The starting design is a 126-residue nanobody that has no reliable predicted position on its target, a MADF domain-containing protein from Polyphaga.

Target sequence: MSRTEKEFITEFIELYKSFPCLWKVKSKEYSDRNVKSQAYDILVEKMQIVDESANRETVVRKINSMRTTYRKELKKVLASERSGAGADDIGICSTLMVL

Starting nanobody: QVQLQESGGGLVQAGGSLRLSCAASGSTDIITTTGWYRQAPGKEREFVAGIDDEDSTIYADSVKGRFTISRDNAKNTVYLQMNSLKPEDTAVYYCAVGIEFIKLTPEGFRKSIDYWGQGTQVTVSS

Computed backbone of the complex, before any changes:
């Protein structure tokens, strides 16, 4: 992955993280479809910088792909360390921010 | 877009069994969670069972031990096996699908449903 692609992915993840309505189930905004729609519109605009045809499904696929990759890597770490005796994993949504 | 088609409903005597199917079509690769809701006459739609893309499952307390949710990815189909049916299970059963990654809980899934099926009637006679 090139440096420019890494910078874009990082910016995209930070932007996603800034919209708790998309991942924080206990927040009030999670149930608000208008707030979610506005957040997705912003993420679509960000994605369109690198993919002019991007739409909401494009964004959803990207987020799902990153979460799948994160879950796979987390399982490897936990299996290697025999139970995660170290610091507990803080919610998958907060860890998504590093991907 | 995702389209859902339920099947397998009908009339059955108490103690009997039915298997509901929810076949998904369209952009099925974005589906992360699938579940079943039911609505009896005069009541609100209530959660029955859910399954996520890692085959984790959850059930409403009223159906635990009697109902089993499962998924066949090759057919893009989710099943609800309903055993030991009771008259109070009589309802229209709806397939429901979410496309956002969430922790599979009844509250979380309810808030994240993006597509609903048309419903299939299950009637359990006494």
């Amino acid at each position: 992955m090139s440096r420019t692609e890494k910078e874009f992915i990082t910016e995209f993840i930070e932007l996603y993280k800034s919209f708790p309505c998309l991942w924080k189930v206990k927040s009030k905004e999670y149930s608000d479809r208008n707030v979610k729609s506005q957040a997705y519109d912003i993420l679509v605009e960000k994605m369109q910088i690198v993919d002019e045809s991007a739409n909401r499904e494009t964004v959803v696929r990207k987020i799902n792909s990153m979460r799948t990759t994160y879950r796979k890597e987390l399982k490897k770490v936990l299996a290697s360390e025999r139970s995660g005796a170290g610091a507990d994993d803080i919610g998958i949504c907060s860890t998504l921010m590093v991907l | 877009q995702v389209q859902l088609q339920e099947s397998g409903g009908g009339l059955v005597q108490a103690g009997g069994s039915l298997r509901l199917s929810c076949a998904a079509s369209g952009s099925t690769d974005i589906i992360t969670t699938t579940g079943w809701y039911r609505q009896a006459p005069g009541k609100e739609r209530e959660f029955v069972a859910g399954i996520d893309d890692e085959d984790s499952t959850i059930y409403a307390d009223s159906v635990k031990g009697r109902f089993t949710i499962s998924r066949d990815n090759a057919k893009n189909t989710v099943y609800l096996q309903m055993n030991s049916l009771k008259p109070e299970d009589t309802a229209v059963y709806y397939c429901a699908v979410g496309i956002e990654f969430i922790k599979l809980t009844p509250e979380g899934f309810r808030k994240s449903i993006d597509y609903w099926g048309q419903g299939t009637q299950v009637t359990v006679s006494s």

All structures and outcomes here come from computer predictions of the interface, with nothing measured at the bench. Numbering runs sequentially along each chain, not by an antibody scheme. Each round makes swaps in the binding loops (CDRs) of the best design so far, called the reference.

## Round 1: Positions 32, 101 and 103

Q: Are Thr32Val in CDR1, plus Phe101Pro and Lys103Arg in CDR3, likely to strengthen binding?

A: No, they are probably neutral. The swaps remove a hydroxyl, restrict the CDR3 backbone and exchange one positive side chain for another, but the nanobody's placement stays uncertain. The start remains the reference.

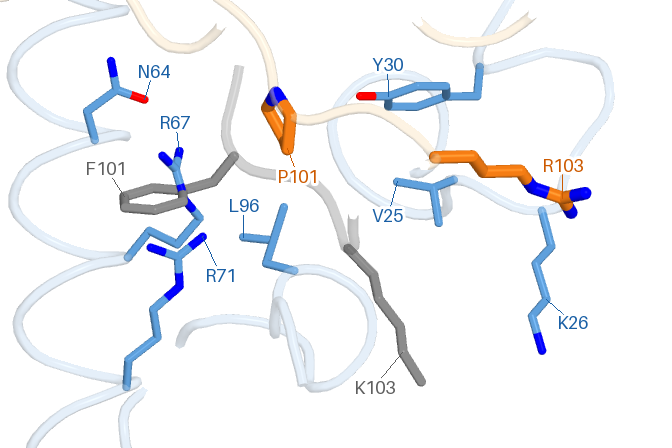
Phe101Pro and Lys103Arg with target residues including Val25, Lys26, Tyr30 and Arg67; old side chains are gray, new ones orange and the target's blue. Throughout, dashed lines are the polar contacts of just the one model drawn; only those that persist from model to model count as bonds in the text.

## Round 2: Valine and proline

Q: Do Thr32Val and Phe101Pro alone improve predicted binding?

A: No, they are roughly neutral. Leaving binder Lys103 in place makes little difference, and there is still no dependable interface to inspect. Neither swap is kept.

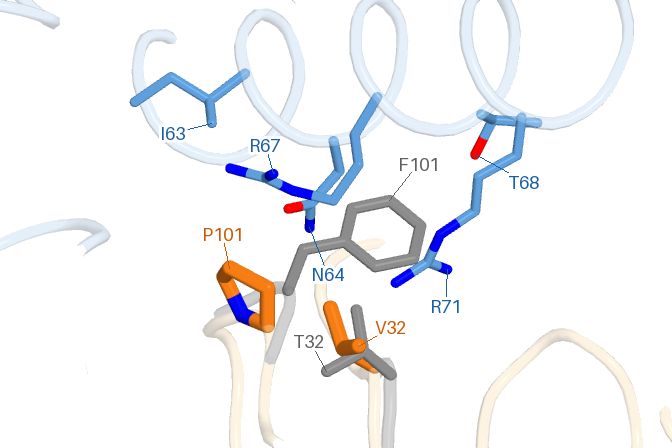
Phe101Pro and Thr32Val with target residues including Asn64, Arg67 and Arg71.

## Round 3: Two rings and an acid

Q: Where does a variant with Thr32Tyr, Ile99Glu and Ile102Phe land relative to the reference?

A: Below it in predicted binding, so it is dropped. CDR1 and CDR3 each gain an aromatic ring, and hydrophobic Ile99 gives way to a charge. Without a settled pose, contacts cannot explain the decline.

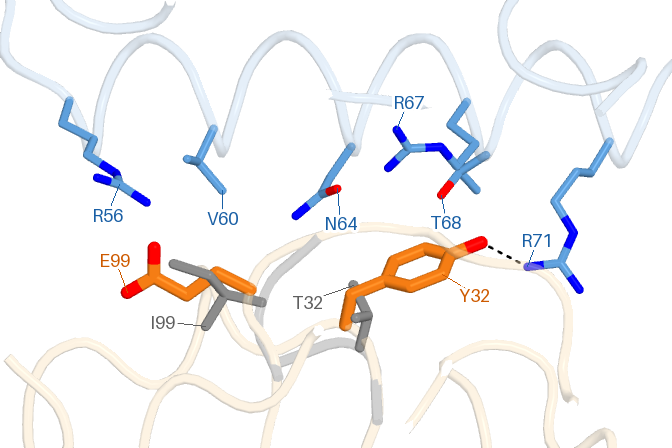
Ile99Glu and Thr32Tyr with target residues including Val60, Asn64 and Arg67.

## Round 4: Positions 102 and 104

Q: Do Ile102Pro and Leu104Phe weaken or strengthen the nanobody's grip?

A: They are predicted to weaken it. Proline limits how CDR3 can bend and phenylalanine adds bulk, but the complex is too uncertain to blame either. The reference stands.

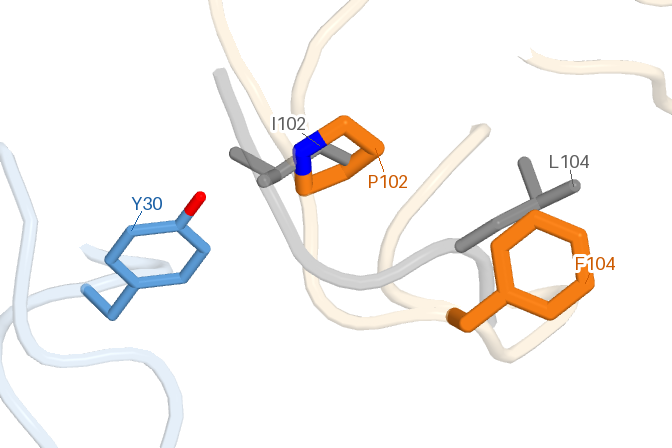
Ile102Pro and Leu104Phe with target Tyr30, the old binder overlaid on the new pose.

## Round 5: Aromatics in CDR3

Q: Are Glu100Trp and Phe101Tyr likely to strengthen binding?

A: No, they probably weaken it. The loop trades an acid for a large ring and gains a hydroxyl next door, again with no trustworthy contacts to interpret. Both are discarded.

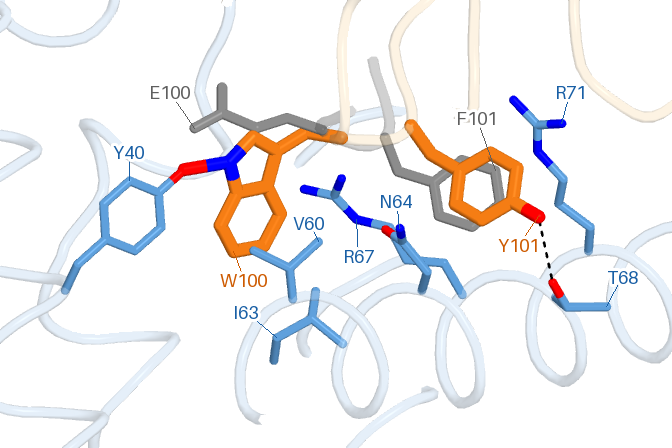
Glu100Trp and Phe101Tyr with target residues including Tyr40, Val60 and Arg67.

## Round 6: Adjacent prolines

Q: Do Thr32Val, Phe101Pro and Ile102Pro together improve predicted binding?

A: Yes, and this becomes the new reference. A credible pose appears, in which binder Pro101 forms a backbone hydrogen bond with target Tyr30 and rests against target Arg67. Binder Val32 just grazes target Asn64 and Arg67, while Pro102 brushes target Val25.

Only Ile102Pro separates this variant from round 2, so it makes the difference here, although it belongs to a losing pair in round 4. Proline's ring restricts backbone rotation, and two in a row may hold CDR3 in a useful shape that one does not.

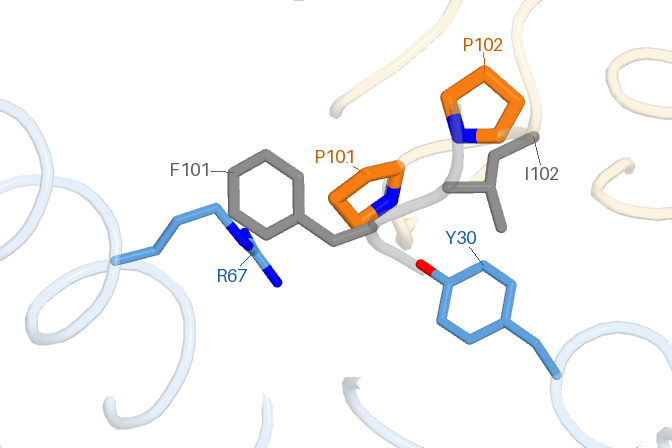
Phe101Pro and Ile102Pro with target Tyr30 and Arg67, the old binder overlaid on the new pose.

## Round 7: Charges in CDR1 and CDR2

Q: Where do Asp29Tyr, Ile30Lys and Asp53Val put the design relative to the reference?

A: Far below it in the prediction, and none is kept. In the reference, binder Asp29 and Asp53 form salt bridges with target Arg61 and Arg71, respectively, and binder Ile30 nestles against target Glu57, Val60 and Arg61. The variant has no clear pose. Removing two acids and adding a lysine plausibly suits this arginine-rich surface poorly.

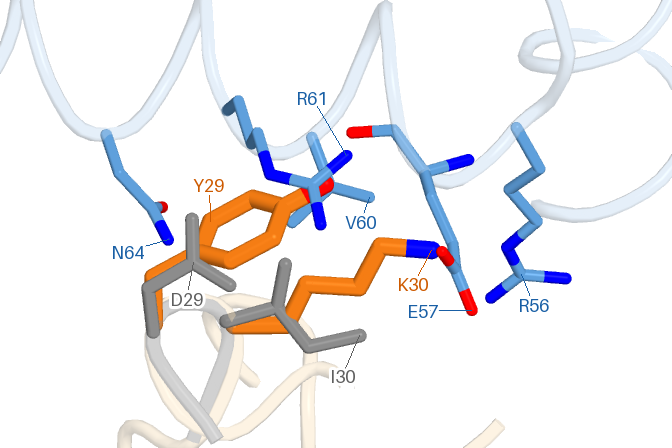
Asp29Tyr and Ile30Lys overlaid on the earlier pose, with target residues including Glu57, Val60 and Arg61.

## Round 8: Smaller side chains

Q: Do Val32Ala and Ile113Thr loosen or tighten the grip?

A: They are expected to loosen it, so the reference holds. Binder Val32 has only glancing contacts to lose, and Ile113 in CDR3 hydrogen-bonds to target Arg33 through its backbone, yet the pose becomes uncertain. One or both side chains may help support the loops.

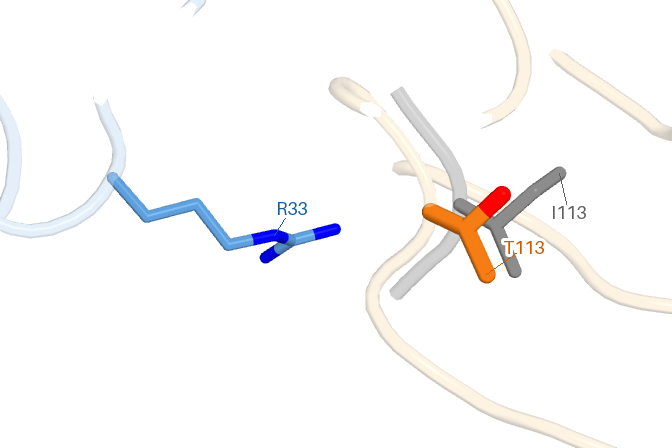
Ile113Thr with target Arg33.

## Round 9: A charge reversal

Q: Is Lys103Asp likely to strengthen binding?

A: No, it is probably neutral, and it is not adopted. The lysine lies against target Val25, which the shorter aspartate hardly reaches. Elsewhere, binder Glu100 trades packing against target Tyr40 for target Tyr30 and Lys36, and binder Lys111 also meets target Tyr30. These shifts may offset each other, and a positive charge at position 103 appears dispensable.

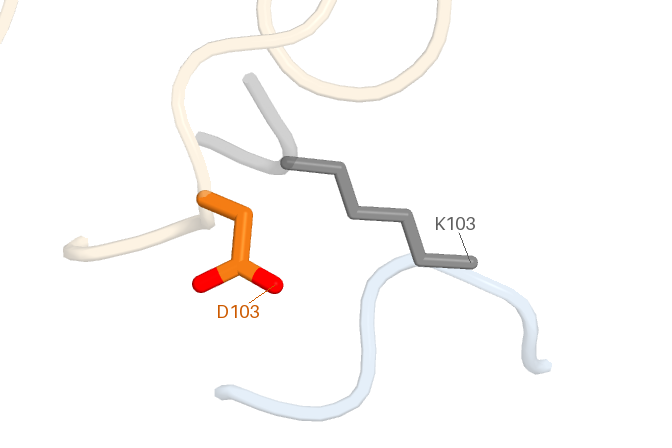
Lys103Asp, the old binder overlaid on the new pose, with no target residue close enough to draw.

## Round 10: Hydrophobic swaps in CDR3

Q: Do Ile99Leu, Pro101Phe and Ile113Ala improve predicted binding?

A: No, they make it far worse and are dropped. The reference sets Ile99 against target Val60, Pro101 against target Tyr30 and Arg67, and the Ile113 backbone against target Arg33. The variant cannot be placed reliably. Breaking the proline pair is a reasonable suspect, though the other swaps may contribute.

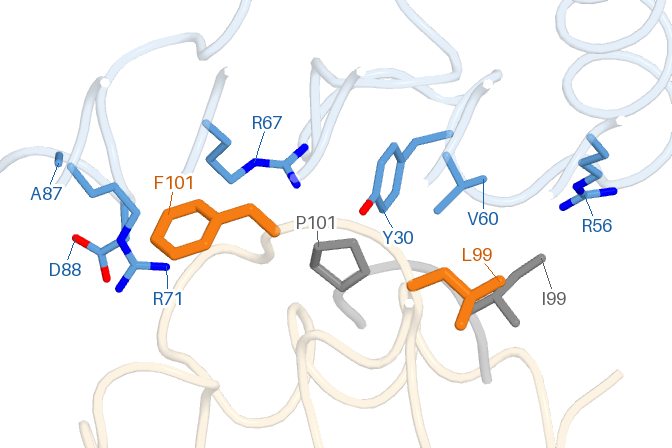
Pro101Phe and Ile99Leu with target residues including Tyr30, Val60 and Arg67.

## Round 11: Positions 32, 103 and 112

Q: Where does the Val32Thr, Lys103Ala and Ser112Tyr variant land?

A: Below the reference in computed binding, so nothing carries forward. Beforehand, binder Lys103 leans on target Val25, while Val32 and Ser112 only skim the target, the latter at Arg33. Afterward the pose is unresolved. A bulky tyrosine or a more polar position 32 could be responsible, but the contacts do not say.

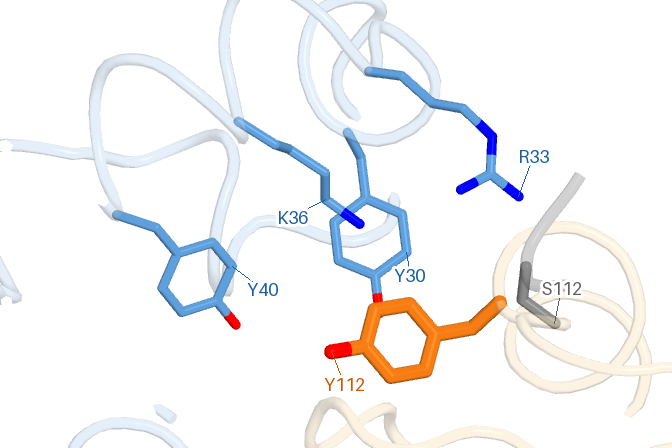
Ser112Tyr with target Tyr30, Arg33, Lys36 and Tyr40.

## Round 12: Conservative swaps

Q: Do Lys103Arg and Ile113Val weaken or strengthen the hold on the target?

A: They strengthen it in the model, and both enter the reference. Binder Arg103 keeps the contact with target Val25 and also reaches target Lys26, packing against it and hydrogen-bonding to its backbone. Binder Val113 preserves the backbone bond to target Arg33.

Arginine's longer reach and hydrogen-bond donors offer the visible explanation, although neither swap is tested alone. Lys103Arg also appears in neutral round 1, where the loop may not be positioned to use it.

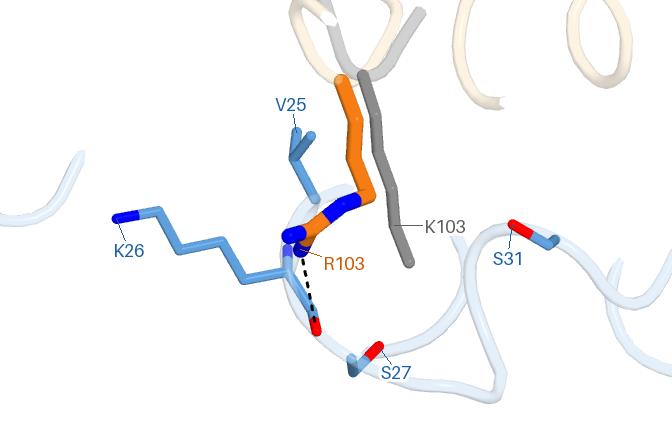
Lys103Arg with target Val25, Lys26, Ser27 and Ser31.

## Round 13: Position 104 alone

Q: Is Leu104Phe likely to strengthen binding?

A: Yes, likely, and it is kept. Neither side chain makes a consistent contact with the target, so contacts do not explain the gain. The ring might steady CDR3 itself. Its presence in the weaker variant of round 4 shows why a combined result cannot judge each swap.

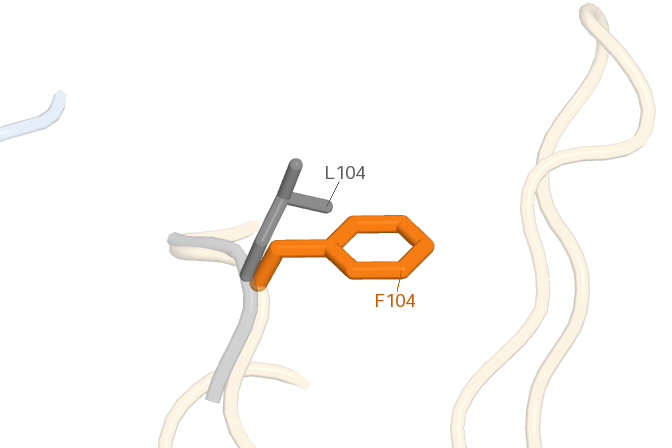
Leu104Phe, with no target residue close enough to draw.

## Round 14: Two acids and a proline

Q: Do Asp53Gln, Glu100Asp and Pro101Leu improve modelled binding?

A: No, they make it much worse, and the reference is unchanged. There, binder Asp53 pairs with target Arg71, and Glu100 forms a salt bridge with target Lys36 while packing against and hydrogen-bonding to target Tyr40. Glutamine removes a charge, aspartate shortens a reach, and leucine frees the backbone beside target Tyr30. Any of these could explain why the variant loses its defined pose.

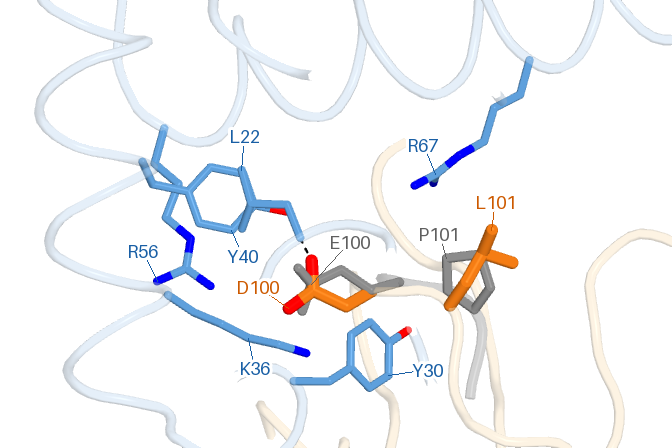
Glu100Asp and Pro101Leu with target residues including Tyr30, Lys36, Tyr40 and Arg67.

## Round 15: Positions 103, 111 and 112

Q: Where do Arg103Tyr, Lys111Glu and Ser112Leu leave the design against the reference?

A: Above it in predicted binding, so all three carry forward. Binder Tyr103 lies against target Lys26, giving up arginine's hydrogen bond and its contact with target Val25. Binder Glu111 retains the backbone bond to target Arg33 and adds packing and a hydrogen bond with target Ser31. Binder Leu112 settles against target Tyr30, whereas serine only brushes target Arg33.

The swaps also remove two positive charges and add a negative one near target Lys26 and Arg33. Better packing and less repulsion may both help, but no single swap can claim the gain.

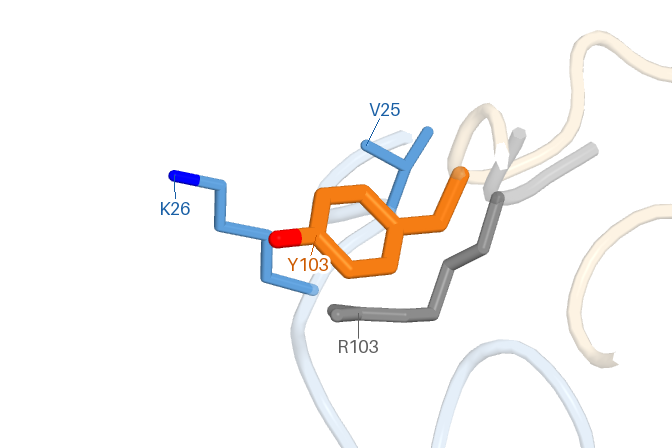
Arg103Tyr with target Val25 and Lys26.

## Round 16: Positions 27 and 103

Q: Do Ser27Asn and Tyr103Trp weaken or strengthen the grip?

A: They are predicted to weaken it greatly and are set aside. In the reference, Ser27 in CDR1 hydrogen-bonds to target Glu57, and Tyr103 meets target Lys26. Both replacements are larger and might fit poorly, though the variant's placement is too doubtful to confirm that.

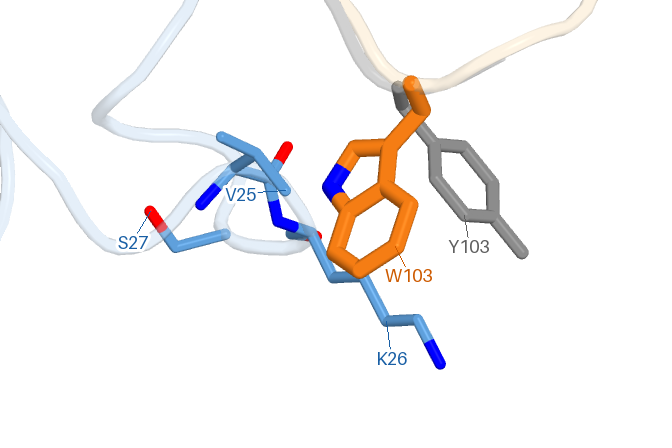
Tyr103Trp overlaid on the earlier pose, with target Val25, Lys26 and Ser27.

## Round 17: Tryptophan and glutamines

Q: Are Ile30Trp, Ile99Gln and Pro101Gln likely to strengthen binding?

A: No, they probably weaken it severely, and none is retained. Binder Ile30 and Ile99 both press against target Val60, forming a small hydrophobic patch. Enlarging one and making the other polar may spoil that fit, while the proline pair is broken too. No convincing pose remains.

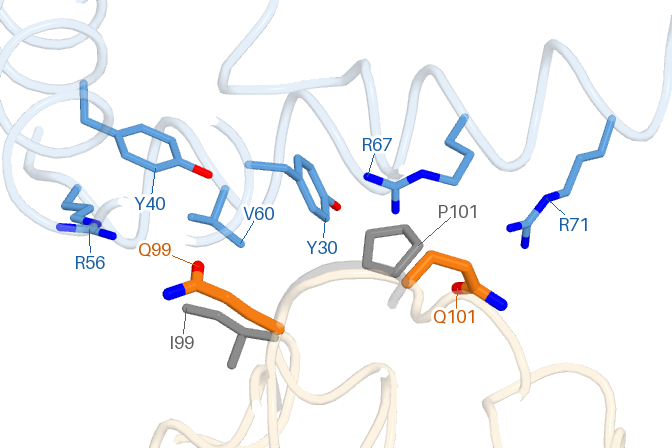
Pro101Gln and Ile99Gln overlaid on the earlier pose, with target residues including Tyr30, Val60 and Arg67.

## Round 18: A swap in each loop

Q: Do Val32Tyr, Glu54Tyr and Glu111Asn improve predicted binding?

A: No, they make it worse, and the reference stays. Binder Tyr54 still rests on target Arg71, but a hydrogen bond replaces glutamate's salt bridge, and binder Asp53 loses its bridge to the same arginine. Binder Asn111 loses the hydrogen bond to target Ser31 while keeping its other contacts, and Tyr32 only grazes target Asn64 and Arg71. The lost charge pairs and hydrogen bond are plausible causes.

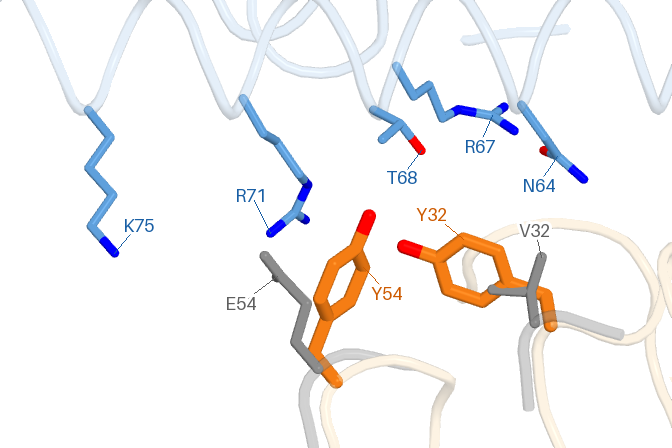
Glu54Tyr and Val32Tyr with target residues including Asn64, Arg67 and Arg71.

## What this target wants

The best design comes from round 15 and is predicted to bind far better than the start, with moderate confidence in its interface. It carries Thr32Val, Phe101Pro, Ile102Pro, Lys103Tyr, Leu104Phe, Lys111Glu, Ser112Leu and Ile113Val.

Final nanobody: QVQLQESGGGLVQAGGSLRLSCAASGSTDIIVTTGWYRQAPGKEREFVAGIDDEDSTIYADSVKGRFTISRDNAKNTVYLQMNSLKPEDTAVYYCAVGIEPPYFTPEGFRELVDYWGQGTQVTVSS

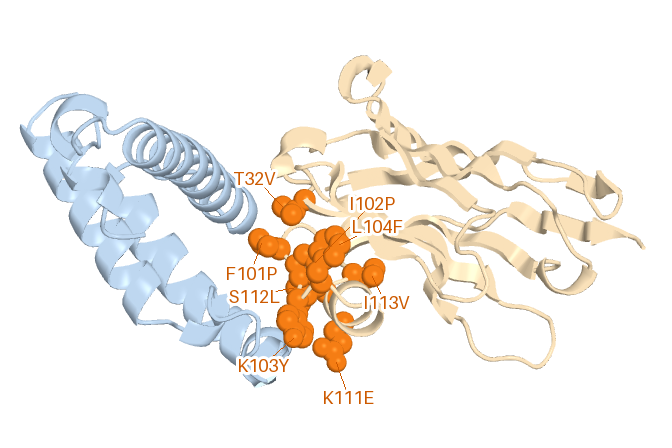
The final complex, with the target pale blue, the binder pale orange and side chains that differ from the start as orange spheres.

The predictions favor acids facing the target's positive charges: binder Asp29 at target Arg61, Asp53 and Glu54 at target Arg71, Glu100 at target Lys36, and Asp114 at target Arg33. They also favor medium-sized hydrophobic side chains, with Ile30 and Ile99 against target Val60 and Leu112 against target Tyr30, while Tyr103 lies along target Lys26. Hydrogen bonds link binder Ser27 and the Gln1 backbone to target Glu57, Glu111 to target Ser31, and the backbone at 111 and 113 to target Arg33.

Loop shape appears to matter too. The preferred CDR3 has prolines at both 101 and 102, with Phe104 helping in that setting despite lacking a steady target contact.

Most swaps come in groups, so the warnings are tentative. The predictions disfavor removing the interface acids, breaking the proline pair, putting charged, polar or very bulky residues at binder positions 30 and 99, and enlarging Ser27 and Tyr103 together.